# Reshaping a minibinder against a LysR-type helix-turn-helix protein

The target is a bacterial protein containing a LysR-type helix-turn-helix domain, a fold commonly used to recognize DNA. Its site is mostly helical, mixing hydrophobic and charged side chains, with loops at the edges.

Target sequence: MDIDIRIMLRDQDGESFMGIGLMWLLAGIDKHRSISRAAREMDLSYPKALRMIKNVESGLGHAVVVRRKGGSEHGGAELTAFGQDFLRRYDRMQQRIKRFAVDAFKKAFAKPLADSDSD

Starting binder, 70 residues: MELDEKFLEWVRAKAEERGIESNSEAYLALPDFVREYAAEVKGEPEVNFADIMTFMYDFRRRYPGRRFFR

Predicted complex (target, then binder):
């Protein structure tokens, strides 16, 4: 038995705008300076990647990705300073949550579930 | 940094040494394992955040937990 934790940020309408998939996409853009390449490595279509970026920018109220002028590749881009800060904060937050959850899970199920006279 | 058999063998040995018994614990430790491997085995002490994150994505996709230890 093991635990799996999924974390989503929701806007005021209750719609999810940020989760682990977008974290990977932003990290890929940061690495490759290319939305198109980052999307391809995740098996995402370019339109899907753009919608994910647009969705998080709408939820945060700030640009997260900026297009580079004169880029030679479709989707030449990089993270804004805001986007880099958000990505690092999100990663730090999700790691702390998952570490706590794993520890809590281990503590809660340290004693076997067998229904015995151990009451 | 590349996901290969040498890395996997190294990580499994480290996980065993540290008493890591579950995939959830291994995935939590994975960023630190990547940094340690790069420094100790590859001689590359500087691994940027984006490289670690994209490596973790590839790892999670290829080894969805049950194959990492068995």
């Amino acid at each position: 038995m093991d635990i799996d934790i999924r974390i989503m940020l929701r806007d005021q309408d209750g719609e999810s705008f940020m989760g682990i998939g977008l974290m990977w996409l932003l990290a890929g853009i940061d690495k490759h300076r290319s939305i198109s390449r980052a999307a391809r490595e995740m098996d995402l279509s370019y339109p899907k990647a753009l919608r994910m970026i647009k969705n998080v920018e709408s939820g945060l109220g700030h640009a997260v990705v900026v297009r580079r002028k004169g880029g030679s590749e479709h989707g030449g881009a990089e993270l804004t300073a805001f986007g880099q800060d958000f990505l690092r904060r999100y990663d730090r937050m999700q790691q702390r949550i998952k570490r706590f959850a794993v520890d809590a899970f281990k503590k809660a199920f340290a004693k076997p579930l067998a229904d015995s006279d151990s009451d | 940094m590349e996901l290969d058999e040498k890395f996997l063998e190294w990580v499994r040995a480290k996980a065993e040494e540290r008493g890591i018994e579950s995939n959830s614990e291994a995935y939590l430790a994975l960023p630190d394992f990547v940094r340690e491997y790069a420094a100790e085995v590859k001689g590359e002490p500087e691994v940027n955040f984006a490289d670690i994150m994209t490596f973790m994505y590839d790892f999670r996709r290829r080894y969805p937990g049950r194959r990492f230890f068995r």

All structures and binding effects here are computed, and none has been tested experimentally.

The binder presents its second and third helices to the site. Every mutation is in the binder, and each design is built on and compared with the working design, the best up to that point.

## Asn23 to His, Phe49 to Asp, Tyr57 to Phe

Predicted binding is reduced, and the model cannot place the binder reliably. Asp49 would put a negative charge where Phe49 lay against the target's Leu87, Arg88 and acidic Asp91, a plausible liability. Phe57 also lacks the tyrosine's hydroxyl, so the cause is unresolved.

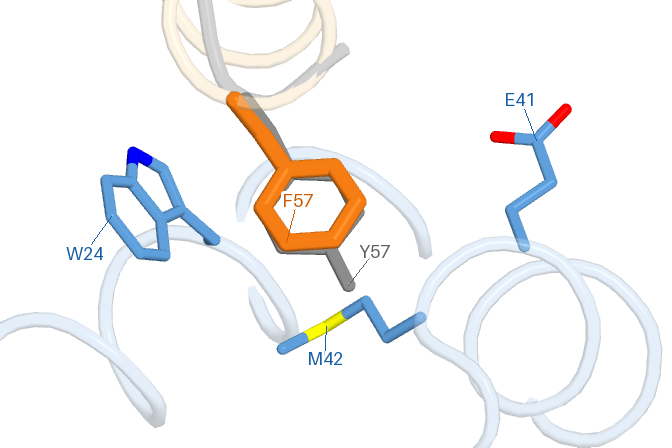
Tyr57 to Phe near the target's Trp24, Glu41 and Met42, with the old side chain gray, the new one orange and target residues blue. Throughout, dashed lines are the polar contacts of just the one model drawn; a bond that most other predictions lack is treated as absent in the text.

## Leu28 to Ile, Phe49 to Leu, Tyr57 to Trp

Computed binding is essentially unchanged, so the starting design stays. Ile28 keeps the target's Lys98 and Val102 but leaves Arg99, and Leu49 lets go of the target's Arg88. Trp57 adds a hydrogen bond to the backbone of the target's Glu41. Gains and losses may cancel.

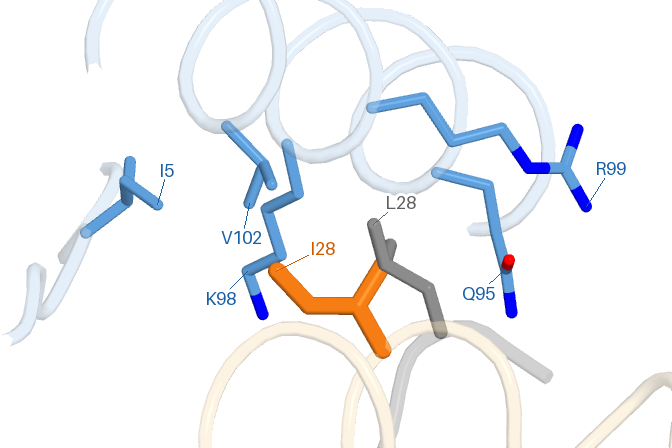
Leu28 to Ile beside the target's Lys98, Arg99 and Val102.

## Pro31 to Ala, Phe49 to Trp, Ala50 to Leu

This design is less likely to bind, by the model, and has no dependable placement. Ala50 sat against the target's Asp30 and Lys31, so enlarging both it and its neighbor may crowd that end of the third helix.

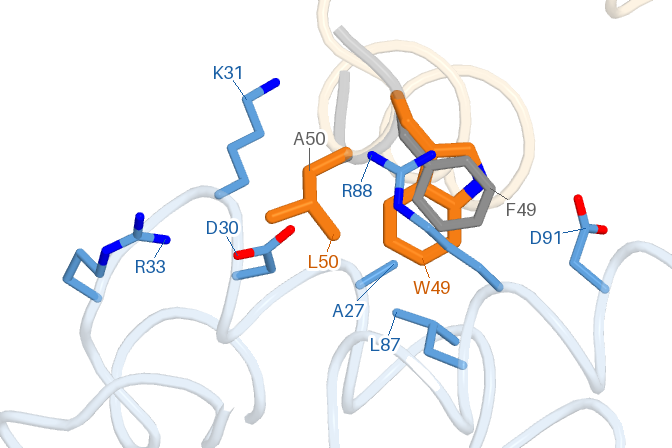
Phe49 to Trp and Ala50 to Leu, overlaid on the earlier pose, near the target's Asp30, Lys31 and Leu87.

## Asn23 to Arg, Pro31 to Thr, Met53 to Leu

Computed binding goes down, and the docking becomes uncertain. Asn23 and Pro31 only grazed the target, whereas Met53 rested on its Trp24, Ala27 and Asp91. These contacts don't identify the responsible mutation.

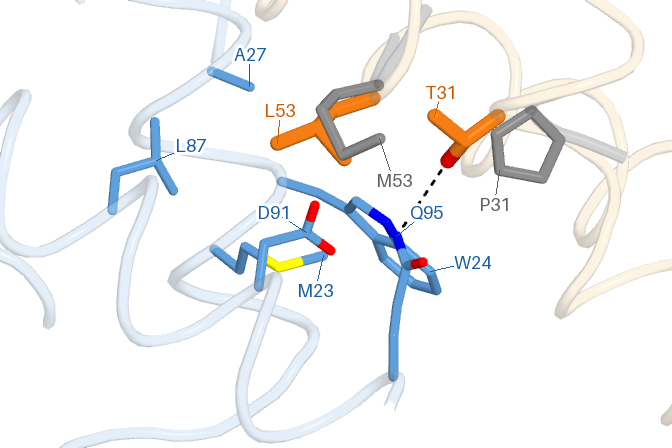
Met53 to Leu and Pro31 to Thr near the target's Trp24, Ala27 and Gln95.

## Leu28 to Val, Arg61 to Lys

Predicted binding is improved, and this becomes the working design. Val28 still meets the target's Lys98 and Val102, and Lys61 preserves the salt bridge to its Asp43. The binder's Glu25 now reaches the target's Val102, and its Asp32 pairs with the target's Arg99. The shorter valine may let the second helix settle more snugly.

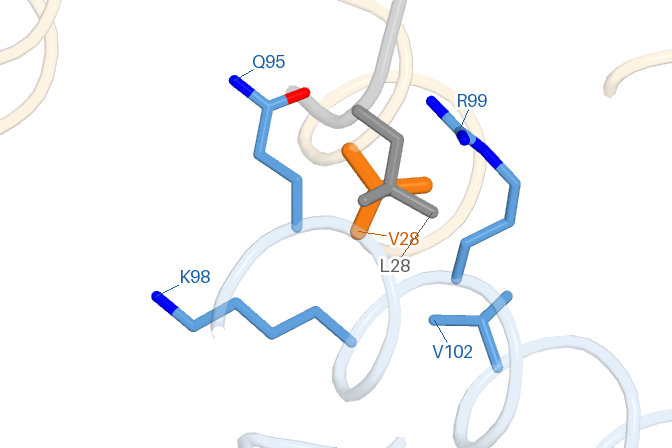
Leu28 to Val facing the target's Lys98, Arg99 and Val102.

## Ala29 to Ser, Met53 to Leu, Arg60 to Val

These mutations are predicted to boost binding and are carried forward. Leu53 adds the target's Leu87 to contacts with Met23, Ala27 and Asp91. Val60 stays against the target's Trp24 while removing a positive charge near its Lys98, and Ser29 just brushes its Arg99. Better packing and less repulsion could both contribute. Leu53's earlier failure evidently depended on context.

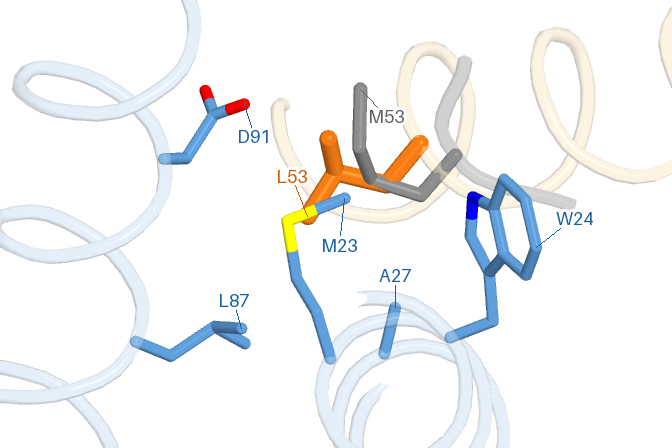
Met53 to Leu among the target's Met23, Ala27, Leu87 and Asp91.

## Glu25 to Leu, Phe49 to Tyr, Leu53 to Ala

Computed binding falls sharply, with no trustworthy arrangement of the complex. Leu25 cannot keep the salt bridge to the target's Lys106, and Ala53 probably leaves the hydrophobic patch around its Met23 and Leu87 underfilled.

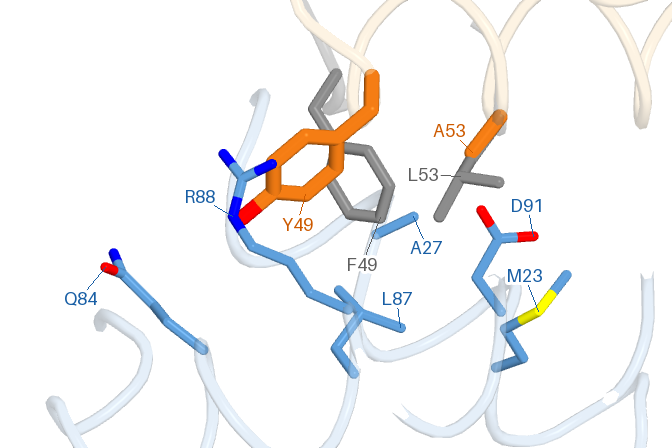
Phe49 to Tyr and Leu53 to Ala, overlaid on the earlier pose, near the target's Met23, Ala27 and Leu87.

## Met56 to Phe, Arg66 to Gln

The pair is expected to reduce affinity greatly. Phe56 only skims the target's Trp24, as the methionine did. The visible loss is the salt bridge from the binder's loop residue Arg66 to the target's Asp4, which neutral glutamine does not replace. That is the likelier cause.

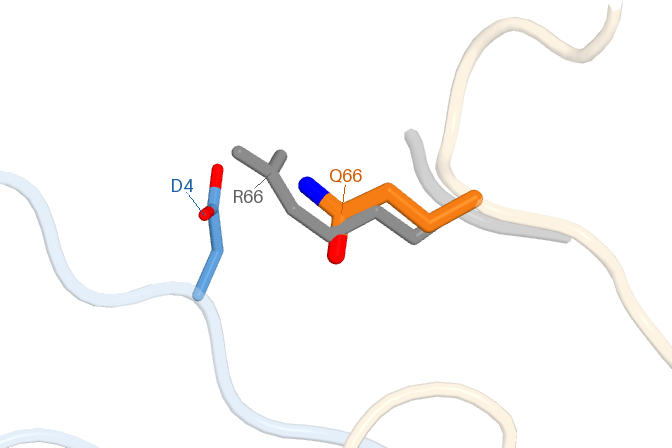
Arg66 to Gln beside the target's Asp4.

## Ser22 to Asn, Phe49 to Tyr

Predicted binding is reduced. Asn22 makes only glancing contacts, while Tyr49 gains a hydrogen bond to the target's Asp91. However, the binder's Leu53 loses the target's Met23, so the new bond may come at the expense of packing.

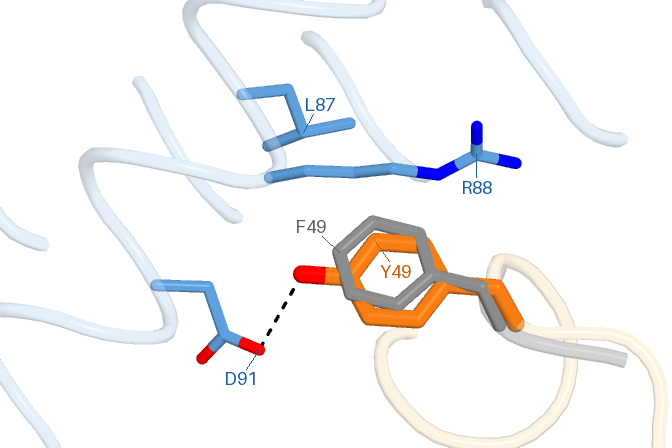
Phe49 to Tyr against the target's Leu87, Arg88 and Asp91.

## Tyr27 to Phe, Asp32 to Trp, Ala50 to Glu

The model finds this design much less likely to bind and cannot settle on a pose. Trp32 forfeits the salt bridge to the target's Arg99, and Glu50 would bring bulk and like charge beside its Asp30. Either could be costly.

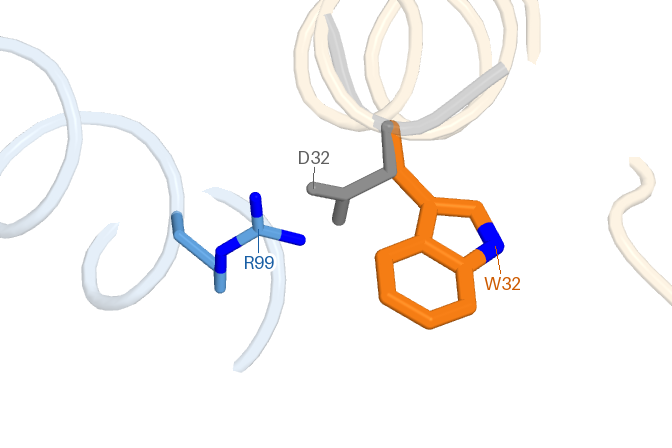
Asp32 to Trp, overlaid on the earlier pose, beside the target's Arg99.

## Leu53 to Phe, Tyr57 to Ile

Computed binding drops steeply, and the binder's position is uncertain. Phenylalanine may be too bulky over the target's Ala27, while isoleucine lacks the broad ring that lay against its Trp24 and Met42.

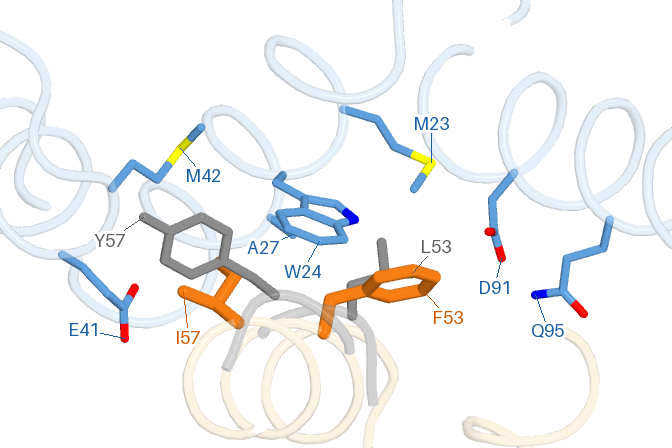
Leu53 to Phe and Tyr57 to Ile near the target's Trp24, Ala27 and Met42.

## Glu16 to Lys, Phe49 to Leu, Met56 to Glu

This combination is expected to enhance affinity and becomes the working design. Glu56 lies more fully against the target's Trp24, presumably through its methylene groups. Leu49 keeps the target's Arg88 and Asp91 but gives up Leu87, and Lys16 makes no lasting contact. The contacts only partly explain the gain.

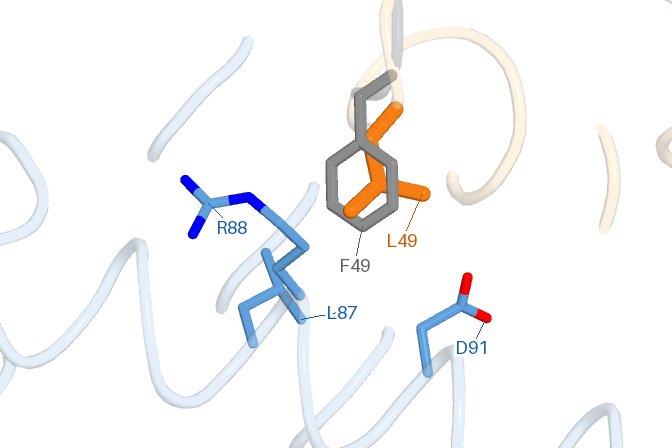
Phe49 to Leu near the target's Leu87, Arg88 and Asp91.

## Val28 to Gln, Glu56 to Val, Tyr57 to Asn

Predicted binding is greatly reduced, and no convincing pose emerges. Gln28 puts a longer, polar group by the target's Val102, and Asn57 removes the ring covering its Trp24 and Met42. Both probably sacrifice nonpolar packing.

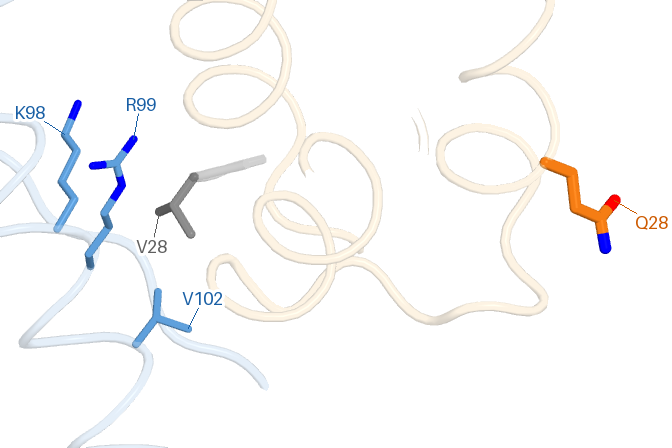
Val28 to Gln, overlaid on the earlier pose, by the target's Lys98, Arg99 and Val102.

## Val28 to Met, Ala50 to Gln

These mutations are predicted to diminish binding substantially. Met28 retains the target's Arg99 but loses Lys98 and Val102, while Gln50 keeps the alanine's partners. Longer side chains may hold the helices away from the surface.

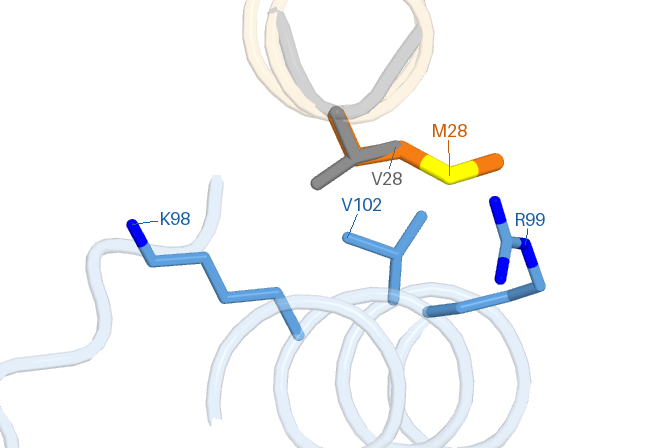
Val28 to Met near the target's Lys98, Arg99 and Val102.

## Val28 to Leu, Leu53 to Ala

Computed binding goes down heavily. Leu28 loses the target's Arg99, and Ala53 abandons its Met23 and Leu87. The binder's Leu49, Ala50 and Thr54 also shed contacts, suggesting that Leu53 helps seat the whole third helix.

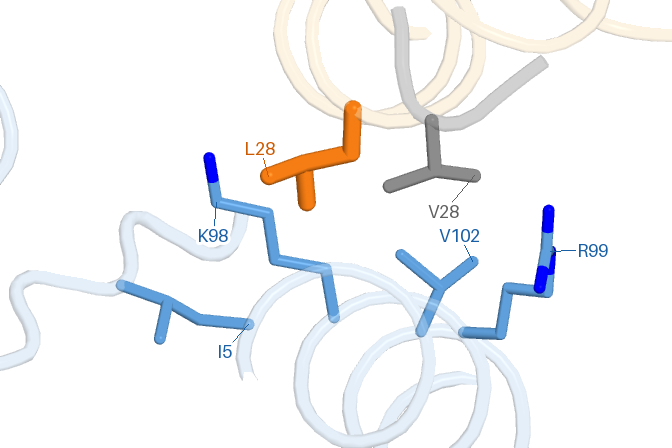
Val28 to Leu beside the target's Lys98, Arg99 and Val102.

## Phe55 to Leu, Asp58 to Arg

Computed binding goes up, and both mutations are kept. Position 55 has no persistent target contact either way. Asp58 had none, but Arg58 forms a salt bridge with the target's Glu41, which the binder's Tyr57 now touches too. This charge pairing plausibly outweighs Thr54's lost hydrogen bond to the target's Lys31.

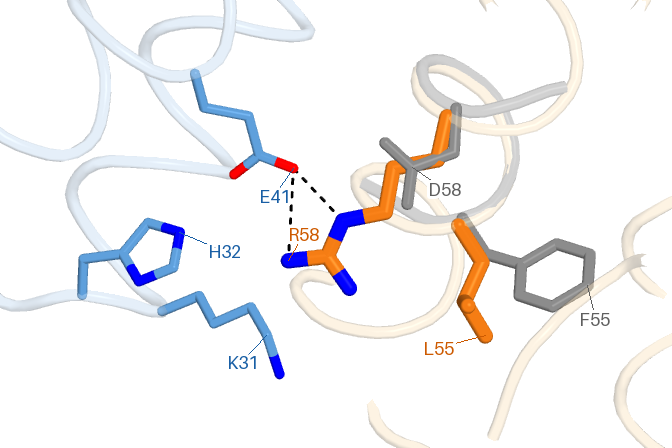
Asp58 to Arg and Phe55 to Leu near the target's Lys31, His32 and Glu41.

## Ala50 to Ser, Asp51 to Glu, Thr54 to Val

Predicted binding is about the same, and the working design stands. Ser50 hydrogen-bonds to the target's Asp30, Glu51 keeps the salt bridge to its Lys31, and Val54 adds contact with its Ala27. The binder's Glu56 slips off the target's Trp24, perhaps offsetting those gains.

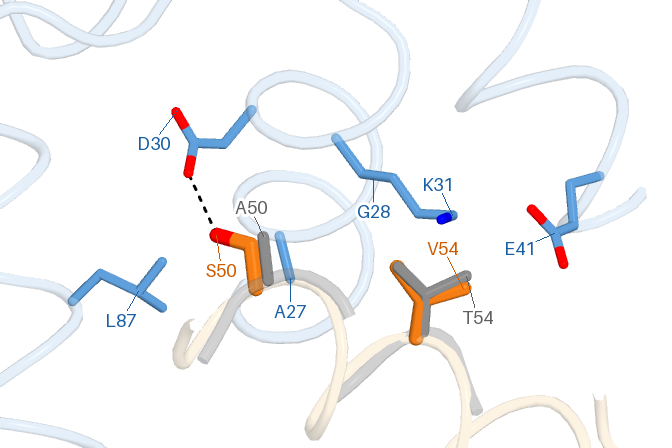
Ala50 to Ser and Thr54 to Val near the target's Ala27, Asp30 and Lys31.

## The final design

The best design is the one completed by Phe55 to Leu and Asp58 to Arg. It also carries Lys16, Val28, Ser29, Leu49, Leu53, Glu56, Val60 and Lys61. Its predicted binding is greatly improved over the start, and its interface is modeled with confidence.

Final sequence: MELDEKFLEWVRAKAKERGIESNSEAYVSLPDFVREYAAEVKGEPEVNLADILTLEYRFVKRYPGRRFFR

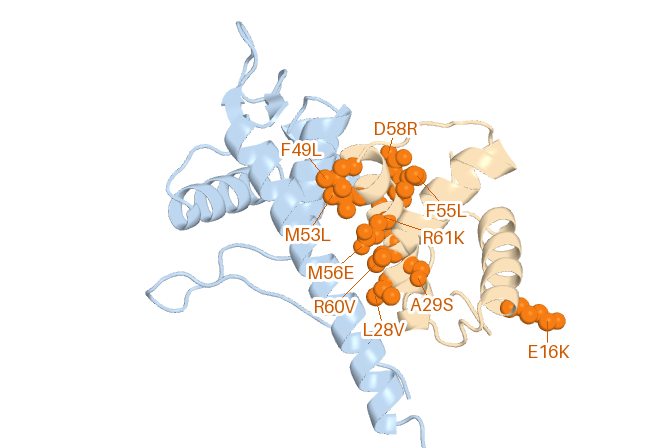
The final complex, with the target pale blue, the binder pale orange and side chains that differ from the start as orange spheres.

## What this target wants

Every design changed several positions, so individual preferences are inferences. The predictions favor nonpolar side chains of the right size: compact valine at binder position 28 against the target's Lys98, Arg99 and Val102, and leucine at 53 against its Met23, Ala27 and Leu87. Position 57 suits tyrosine, or possibly tryptophan, over the target's Trp24 and Met42, with the binder's Glu56 and Val60 alongside. Leucine serves at 49, and 50 is best kept small.

Around this core, the predictions favor complementary charge. The binder's acidic Glu25, Asp32 and Asp51 meet the target's Lys106, Arg99 and Lys31, while its basic Arg58, Lys61 and Arg66 meet the target's Glu41, Asp43 and Asp4. The binder's Ser24 hydrogen-bonds to the target's Asp2.

The modeled results argue against long side chains at binder positions 28 and 50, alanine or phenylalanine at 53, aspartate, tyrosine or tryptophan at 49, losing the ring at 57, and giving up established salt bridges.